A cysteine, the only one in the sequence, lay among the leucines of a helix at the site addressed here. The target was a FAS1-like dehydratase domain-containing protein from Mycobacterium, and the binder was a minibinder of 65 residues. All structures and outcomes described below were computed, and none rests on a binding measurement.

Target sequence: MLTLEAAVEKARQYVGLVGPAVSMKVERTTIRRFAESIGDANPLYYDEEFARATRWGGIIAPPTFLCLLLPPLPAPDIDFGTVKLNGGSVFESFRPVRPGDVIIGQAEYAEVQAKQGKGGSMLIFQGRTRYTDGDGHLVAIGTGTGIQR

Starting binder sequence: ILYRMRFKVIELENGYKVIIAYSEDDDEPKFTIAIDKDGEIYSLPAEDFDEDNLEESAEKLVKKL

The predicted pose of the binder on its target:
Amino acid sequence: MLTLEAAVEKARQYVGLVGPAVSMKVERTTIRRFAESIGDANPLYYDEEFARATRWGGIIAPPTFLCLLLPPLPAPDIDFGTVKLNGGSVFESFRPVRPGDVIIGQAEYAEVQAKQGKGGSMLIFQGRTRYTDGDGHLVAIGTGTGIQR
Amino acid sequence: ILYRMRFKVIELENGYKVIIAYSEDDDEPKFTIAIDKDGEIYSLPAEDFDEDNLEESAEKLVKKL
């Protein structure tokens, strides 16, 4: 098992590592199934006529929709600690997703930190997934945290 | 920002991915879903997840599908 200092040094080599891009063609049926699975009956996701009358001008996906598109990021191979914890993720949406959109997602290691606290030492990885449309506009960002202690 | 959400993703060895979504304002899950290898989406009951055993909790829920 590495010391925290050695583990941080190795882990920092992951910063900037980019996983493979994946894509999704957004379909009306997938939007409906997702909205149903999360229990959201908002007519904006189902009713074409209703949606057309809104400022959106048509069906859009629920703002959480792109959580379905999970680009891979290879796990870090760092011999530190005995426990791996899921530190949670934050998803931020900036633009609506519409039927017919092609969304491209790609994840990267954004940051590595070391912390020492009352419960011992932690190695913290932050990954970031960027979601863009076919024109290159940023649609959403997901930021995830992994912990080894 | 149009929307912000906290969530956890658990990737299971059987190919399922489990997503637990939380509102920004509290720690109760808004929804929990599973996605199989073919992209099919299943609603899961919200259950307390053990932070040290998230994969086990997710595996238990998925087995009930």
């Amino acid at each position: 098992m590495l010391t925290l200092e050695a583990a941080v040094e190795k882990a920092r080599q992951y910063v900037g590592l980019v996983g493979p891009a994946v894509s999704m063609k957004v379909e009306r049926t997938t939007i409906r199934r997702f909205a149903e699975s999360i229990g959201d009956a908002n007519p904006l996701y189902y009713d074409e006529e209703f949606a057309r009358a809104t400022r959106w001008g048509g069906i859009i996906a629920p703002p959480t929709f792109l959580c379905l598109l999970l680009p891979p990021l290879p796990a870090p191979d760092i011999d530190f600690g005995t426990v791996k914890l899921n530190g949670g993720s934050v998803f931020e949406s900036f633009r609506p997703v519409r039927p017919g959109d092609v969304i491209i997602g790609q994840a990267e290691y954004a940051e590595v930190q070391a912390k020492q606290g009352k419960g011992g030492s932690m190695l913290i990885f932050q990954g970031r997934t960027r979601y863009t449309d076919g024109d290159g506009h940023l649609v959403a960002i997901g930021t995830g945290t992994g912990i080894q202690r | 920002i149009l929307y912000r959400m906290r969530f956890k993703v658990i990737e299971l060895e059987n190919g399922y991915k489990v997503i637990i979504a939380y509102s920004e304002d509290d720690d109760e899950p808004k929804f929990t879903i599973a996605i199989d290898k073919d992209g099919e989406i299943y609603s899961l009951p919200a259950e307390d997840f053990d932070e040290d055993n998230l994969e086990e909790s997710a595996e238990k829920l998925v087995k009930k599908l």

The starting design met the site in two ways. Its N-terminal segment ran alongside a target strand, with backbone hydrogen bonds from binder L2 and Y3 to target S93, from M5 to F91, and from F7 to S89. Its other strands faced the target's helices, where binder I19 rested on the cysteine, C67, and binder F31, I33, I35 and I41 together covered target F34, S37, I38, T64 and L68. Each trial made one mutation in the binder and was compared with the current lead, initially this starting design.

## Trial 1: F7->L

The mutation F7->L left the binder about as likely to bind, by the model. In the first strand, phenylalanine had lain against target S89, V90 and F91. Leucine reached only F91 but kept the backbone hydrogen bond to S89, which suggested that the ring was dispensable. The current lead kept F7.

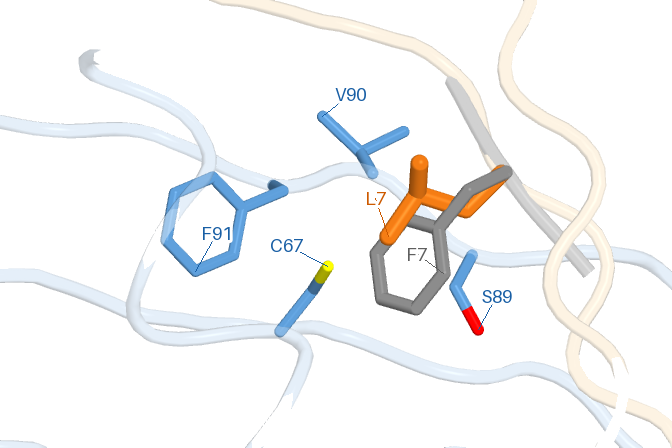
F7->L near target C67, S89, V90 and F91, with the old side chain in gray, the new one in orange and target residues in blue. Each close-up shows one of several predicted models, with close polar atoms joined by dashes; the description keeps to bonds found in a majority of the models.

## Trial 2: S43->A

With S43->A, the predicted chance of binding hardly moved, and the mutation was not kept. This fourth-strand serine had formed a hydrogen bond to the backbone of target S37. Alanine still touched S37 without that bond, so the hydroxyl apparently contributed little.

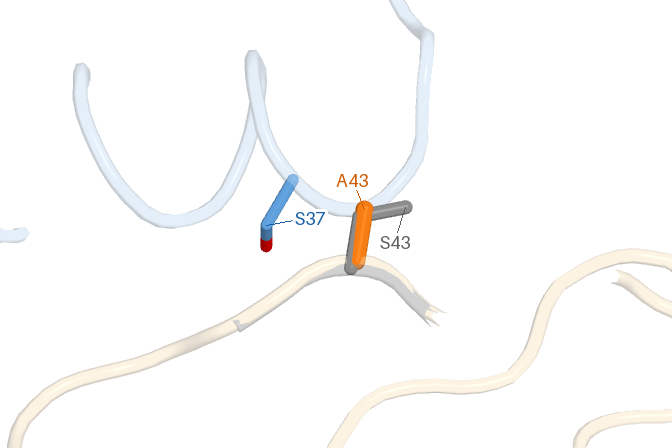
S43->A beside target S37.

## Trial 3: I1->A

Shortening the first residue, I1->A, made no clear difference in the model. Isoleucine had touched target E92 and F94, whereas alanine retained F94 alone. A chain end is often mobile, which may explain the tolerance. I1 stayed.

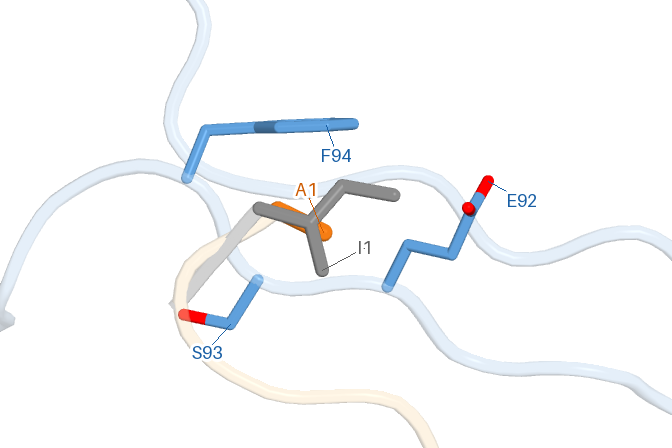
I1->A with target E92, S93 and F94.

## Trial 4: D26->S

The D26->S variant was predicted to be neither more nor less likely to bind. Neither residue made lasting contact with the target from this binder loop, so removing the negative charge presumably left the interface undisturbed. The current lead was unchanged.

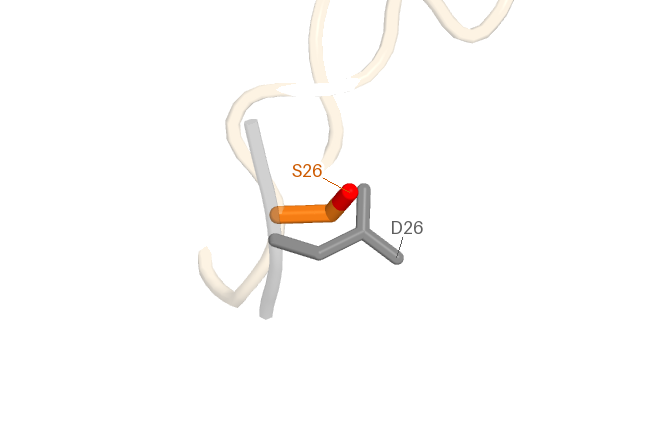
D26->S, with no target residue near enough to be drawn.

## Trial 5: G39->P

G39->P made the binder less likely to bind, by the model, and was discarded. Neither residue held a contact with the target, so the interface offered no direct explanation. Proline restricts the backbone and lacks an amide hydrogen, and it may have strained the fourth strand, which also carried I41 and S43.

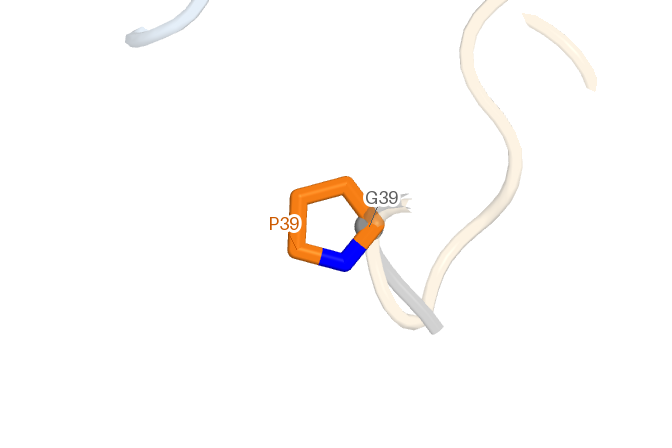
G39->P, with no target residue within drawing range.

## Trial 6: L2->E

After L2->E, the model rated binding about as likely as before. Leucine, in the first strand, had extended along target F94, R95 and P96. Glutamate kept F94 and the backbone hydrogen bond to S93, and the lost reach seemed to cost little. L2 was retained.

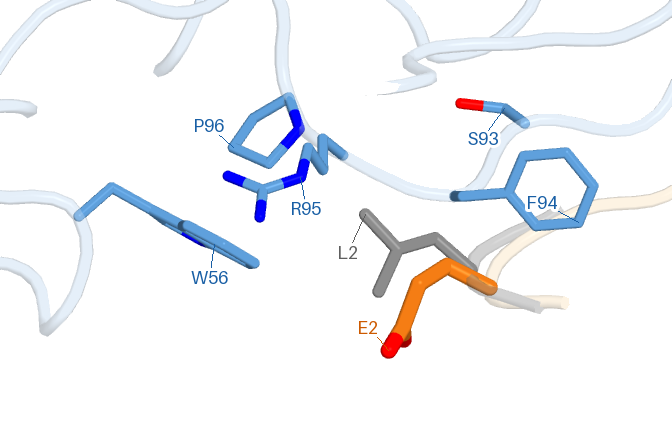
L2->E near target S93, F94, R95 and P96.

## Trial 7: E40->A

E40->A had no appreciable effect on the predicted likelihood of binding and was not adopted. The fourth-strand glutamate had only grazed target R33, and alanine made no stable contact. The neighbouring binder residue I41 gained contact with R33, including a hydrogen bond from its backbone, without any net benefit.

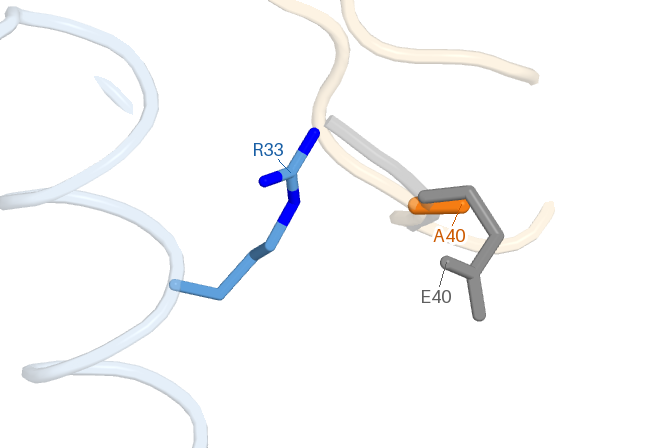
E40->A beside target R33.

## Trial 8: E40->L

Another substitution there, E40->L, came out level with the current lead in the model. Leucine also gave up the faint contact with target R33. Since both small and large nonpolar residues were tolerated, the charge seemed unimportant in this design. E40 remained.

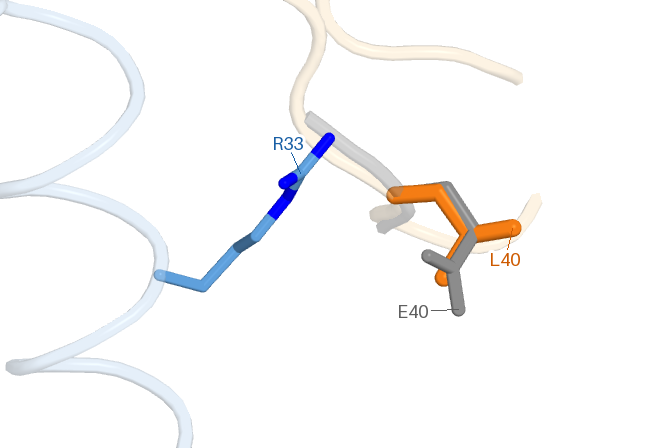
E40->L beside target R33.

## Trial 9: K8->E

Reversing a charge with K8->E gave a design that the model found less likely to bind. Lysine had lain along target N86 and G88 from the first strand. Glutamate formed a hydrogen bond to N86 but left G88, and binder V9 lost its backbone hydrogen bond to N86. The new bond was probably a poor exchange for the original arrangement, and K8 was kept.

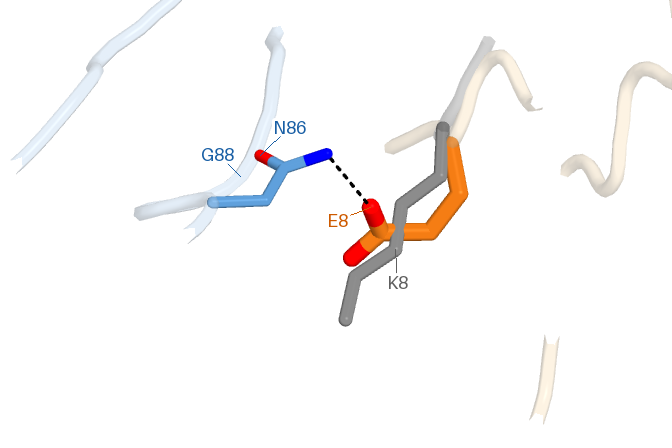
K8->E with target N86 and G88.

## Trial 10: I19->W

By the model, I19->W left the binder less likely to bind, and it was dropped. Both residues touched target C67 from the second strand. Binder M5 lost contact with target F91, but that had also happened harmlessly in the first trial. The contacts therefore did not explain the decline, although tryptophan may have been too bulky against the helix.

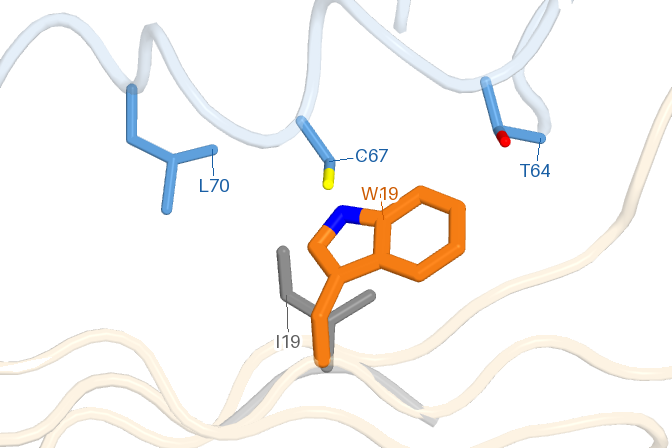
I19->W near target T64, C67 and L70.

## Trial 11: F7->I

For F7->I, the computed prospect of binding was essentially unchanged. Isoleucine kept both its contact and its backbone hydrogen bond with target S89 but reached neither V90 nor F91, and binder M5 lost its side-chain contact with F91. As with leucine, strand pairing seemed to matter more than the ring. F7 stayed.

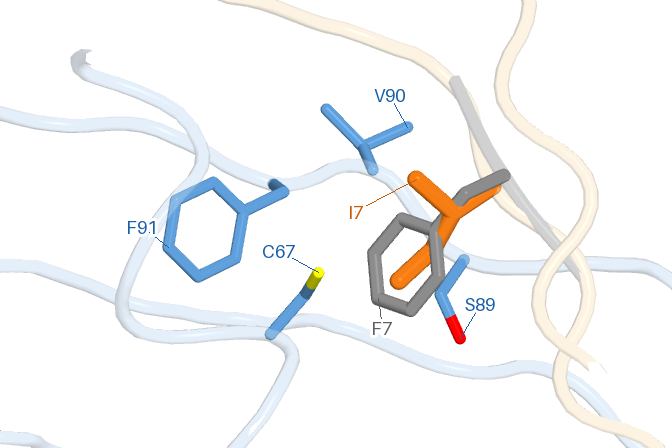
F7->I near target C67, S89, V90 and F91.

## Trial 12: L2->S

The binder carrying L2->S was about as likely to bind as the current lead, according to the model. Serine merely brushed target S93 and F94, without leucine's backbone hydrogen bond or its reach to R95 and P96. This end of the strand pairing thus appeared forgiving. The mutation was not carried forward.

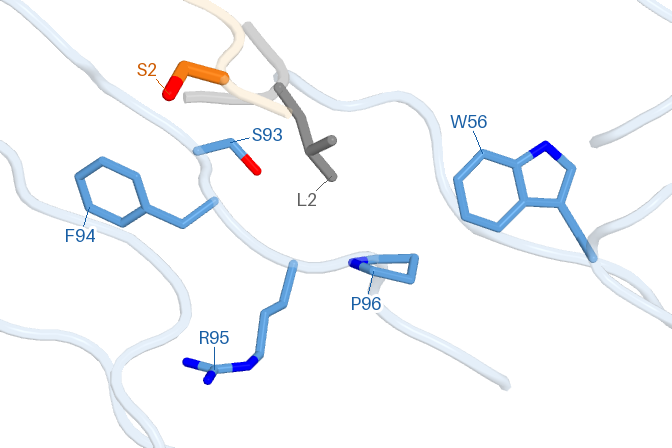
L2->S near target S93, F94, R95 and P96.

## Trial 13: F31->W

F31->W made the binder more likely to bind, by the model, and the variant became the current lead. From the third strand, phenylalanine had touched target I38 and T64. Tryptophan kept I38 and exchanged T64 for F34, while binder M5 gained contact with target C67. The broader ring probably covered the nonpolar surface of F34 and I38 more fully.

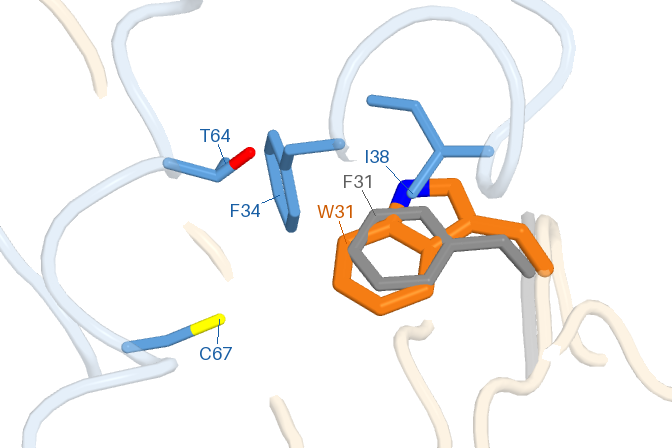
F31->W among target F34, I38, T64 and C67.

## Trial 14: I19->N

With I19->N, the design was far less likely to bind, by the model, and was set aside. Isoleucine had rested on target C67, but the asparagine variant could not be placed reliably on the target, so its contacts were unknown. Burying a polar amide there was plausibly costly. Taken with the tryptophan result, this pointed to a need for a nonpolar residue of moderate size.

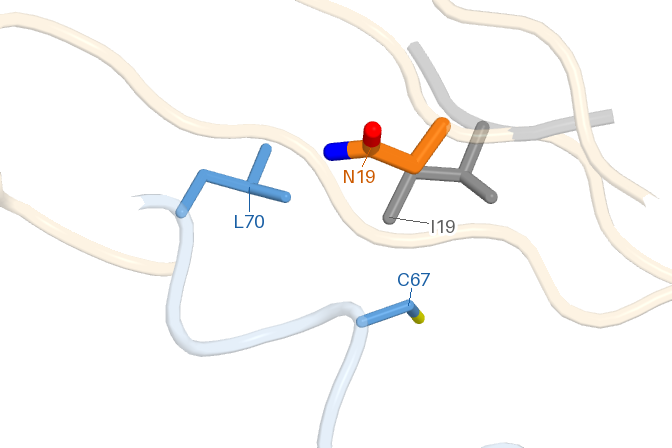
I19->N near target C67 and L70.

## Trial 15: I35->V

Trimming the third strand's I35 by one carbon, I35->V, left predicted binding much as it was. Isoleucine had sat against target L68, which valine scarcely reached. A close fit here seemed inessential, perhaps because binder I41 also covered L68. The current lead kept I35.

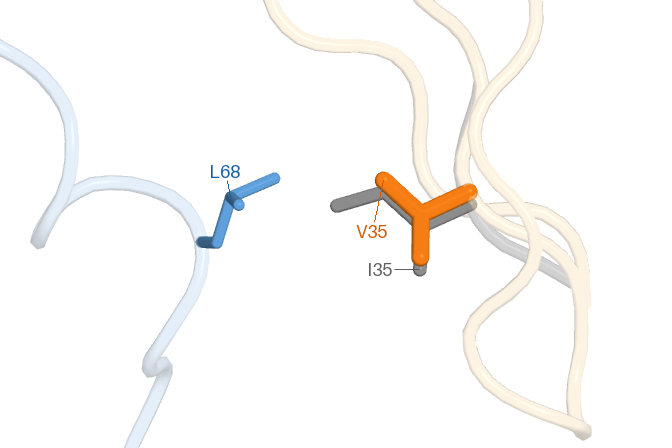
I35->V beside target L68.

## Trial 16: I35->L

The isomeric change I35->L was neutral in the model and was not retained. Leucine preserved the contact with target L68, so the branching of the side chain appeared to matter little. Binder M5 lost its contact with target C67 at no evident cost.

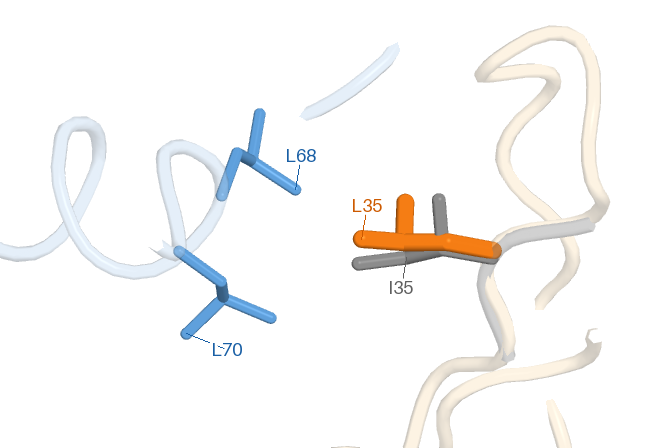
I35->L near target L68 and L70.

## Trial 17: I1->V

Binding was predicted to be no more or less likely after I1->V. In the current lead, isoleucine touched only target F94. Valine added E92, while binder L2 lost contact with target P96. Contacts at the chain end again shifted without consequence, and I1 remained.

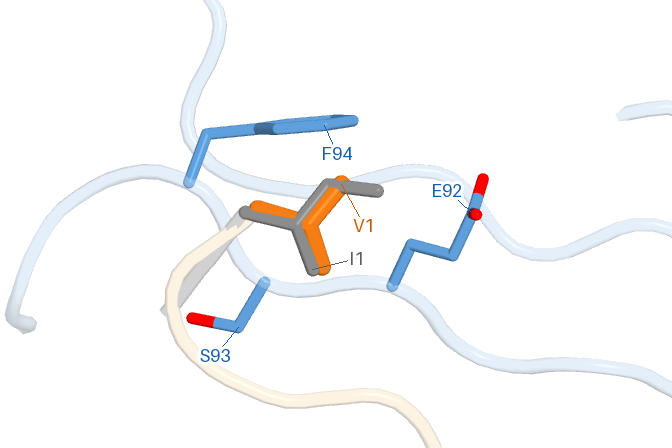
I1->V with target E92, S93 and F94.

## Trial 18: T32->A

The T32->A variant was more likely to bind, by the model, and it replaced the current lead, carrying W31 with it. Threonine had made no persistent target contact from the third strand, and alanine only just reached target S37, which hardly accounted for the gain. The smaller residue may have let its neighbours, W31 and I33, settle better against the helix.

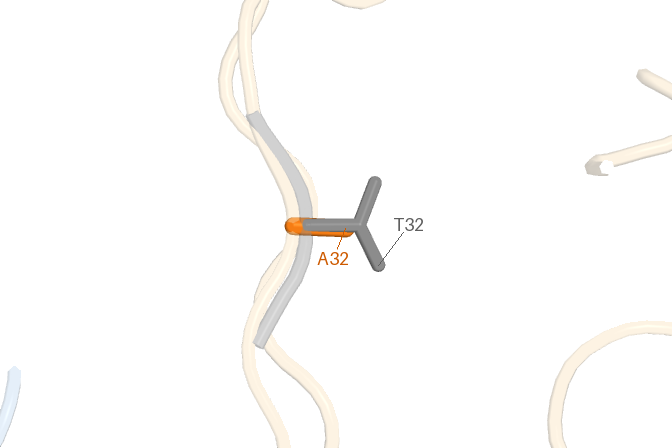
T32->A, with no target residue close enough to appear.

## Trial 19: I33->Q

Introducing I33->Q left the binder far less likely to bind, by the model. This third-strand isoleucine had lain against target F34 and S37. Glutamine kept F34 and formed a hydrogen bond to S37, and binder F7 gained contact with target C67. These additions probably could not repay the cost of placing a polar amide in a largely nonpolar patch. I33 was kept.

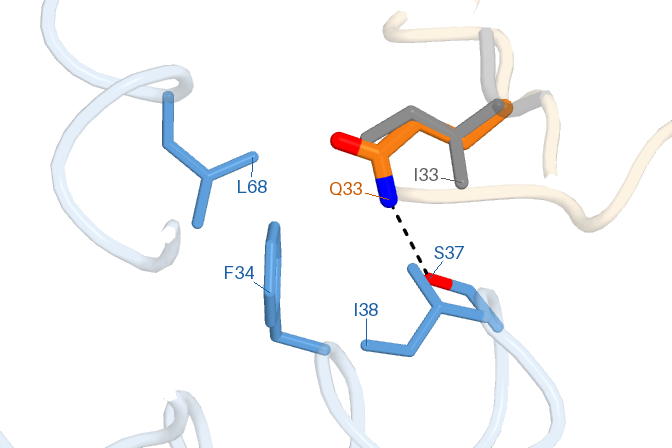
I33->Q among target F34, S37, I38 and L68.

## The final design

The best design overall combined F31->W and T32->A. By the model, it was far more likely to bind than the starting design, and its interface was predicted with confidence. It also showed a salt bridge between binder E40 and target R33, whose value was not tested in this background.

Final binder sequence: ILYRMRFKVIELENGYKVIIAYSEDDDEPKWAIAIDKDGEIYSLPAEDFDEDNLEESAEKLVKKL

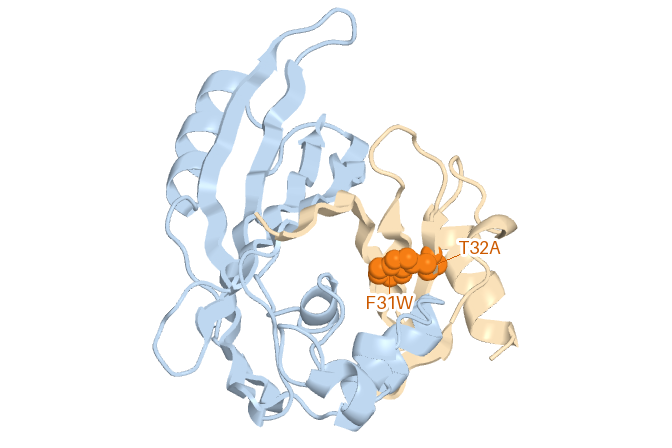
The final complex, with the target in pale blue, the binder in pale orange and the side chains that differ from the start as orange spheres.

## What the target wanted

The predictions favored nonpolar side chains of suitable size against the target's helices. These were tryptophan at binder position 31, over target F34 and I38, and isoleucine at positions 33 and 19, over F34 and C67 respectively. Alanine was preferred to threonine at position 32, apparently for indirect reasons.

Along the target strand, the final design retained backbone pairing with S89, F91 and S93, and lysine at binder position 8 was preferred to glutamate beside target N86. Binder Y3, R4, M5, V9, K17 and I41 also contacted the target but were never varied. Positions 1, 2, 7, 26, 35, 40 and 43 tolerated every substitution tried, without a predicted gain.

Above all, the predictions argued against polar amides at binder positions 19 and 33, even where a new hydrogen bond formed. They also disfavored tryptophan at 19, glutamate at 8 and proline at 39.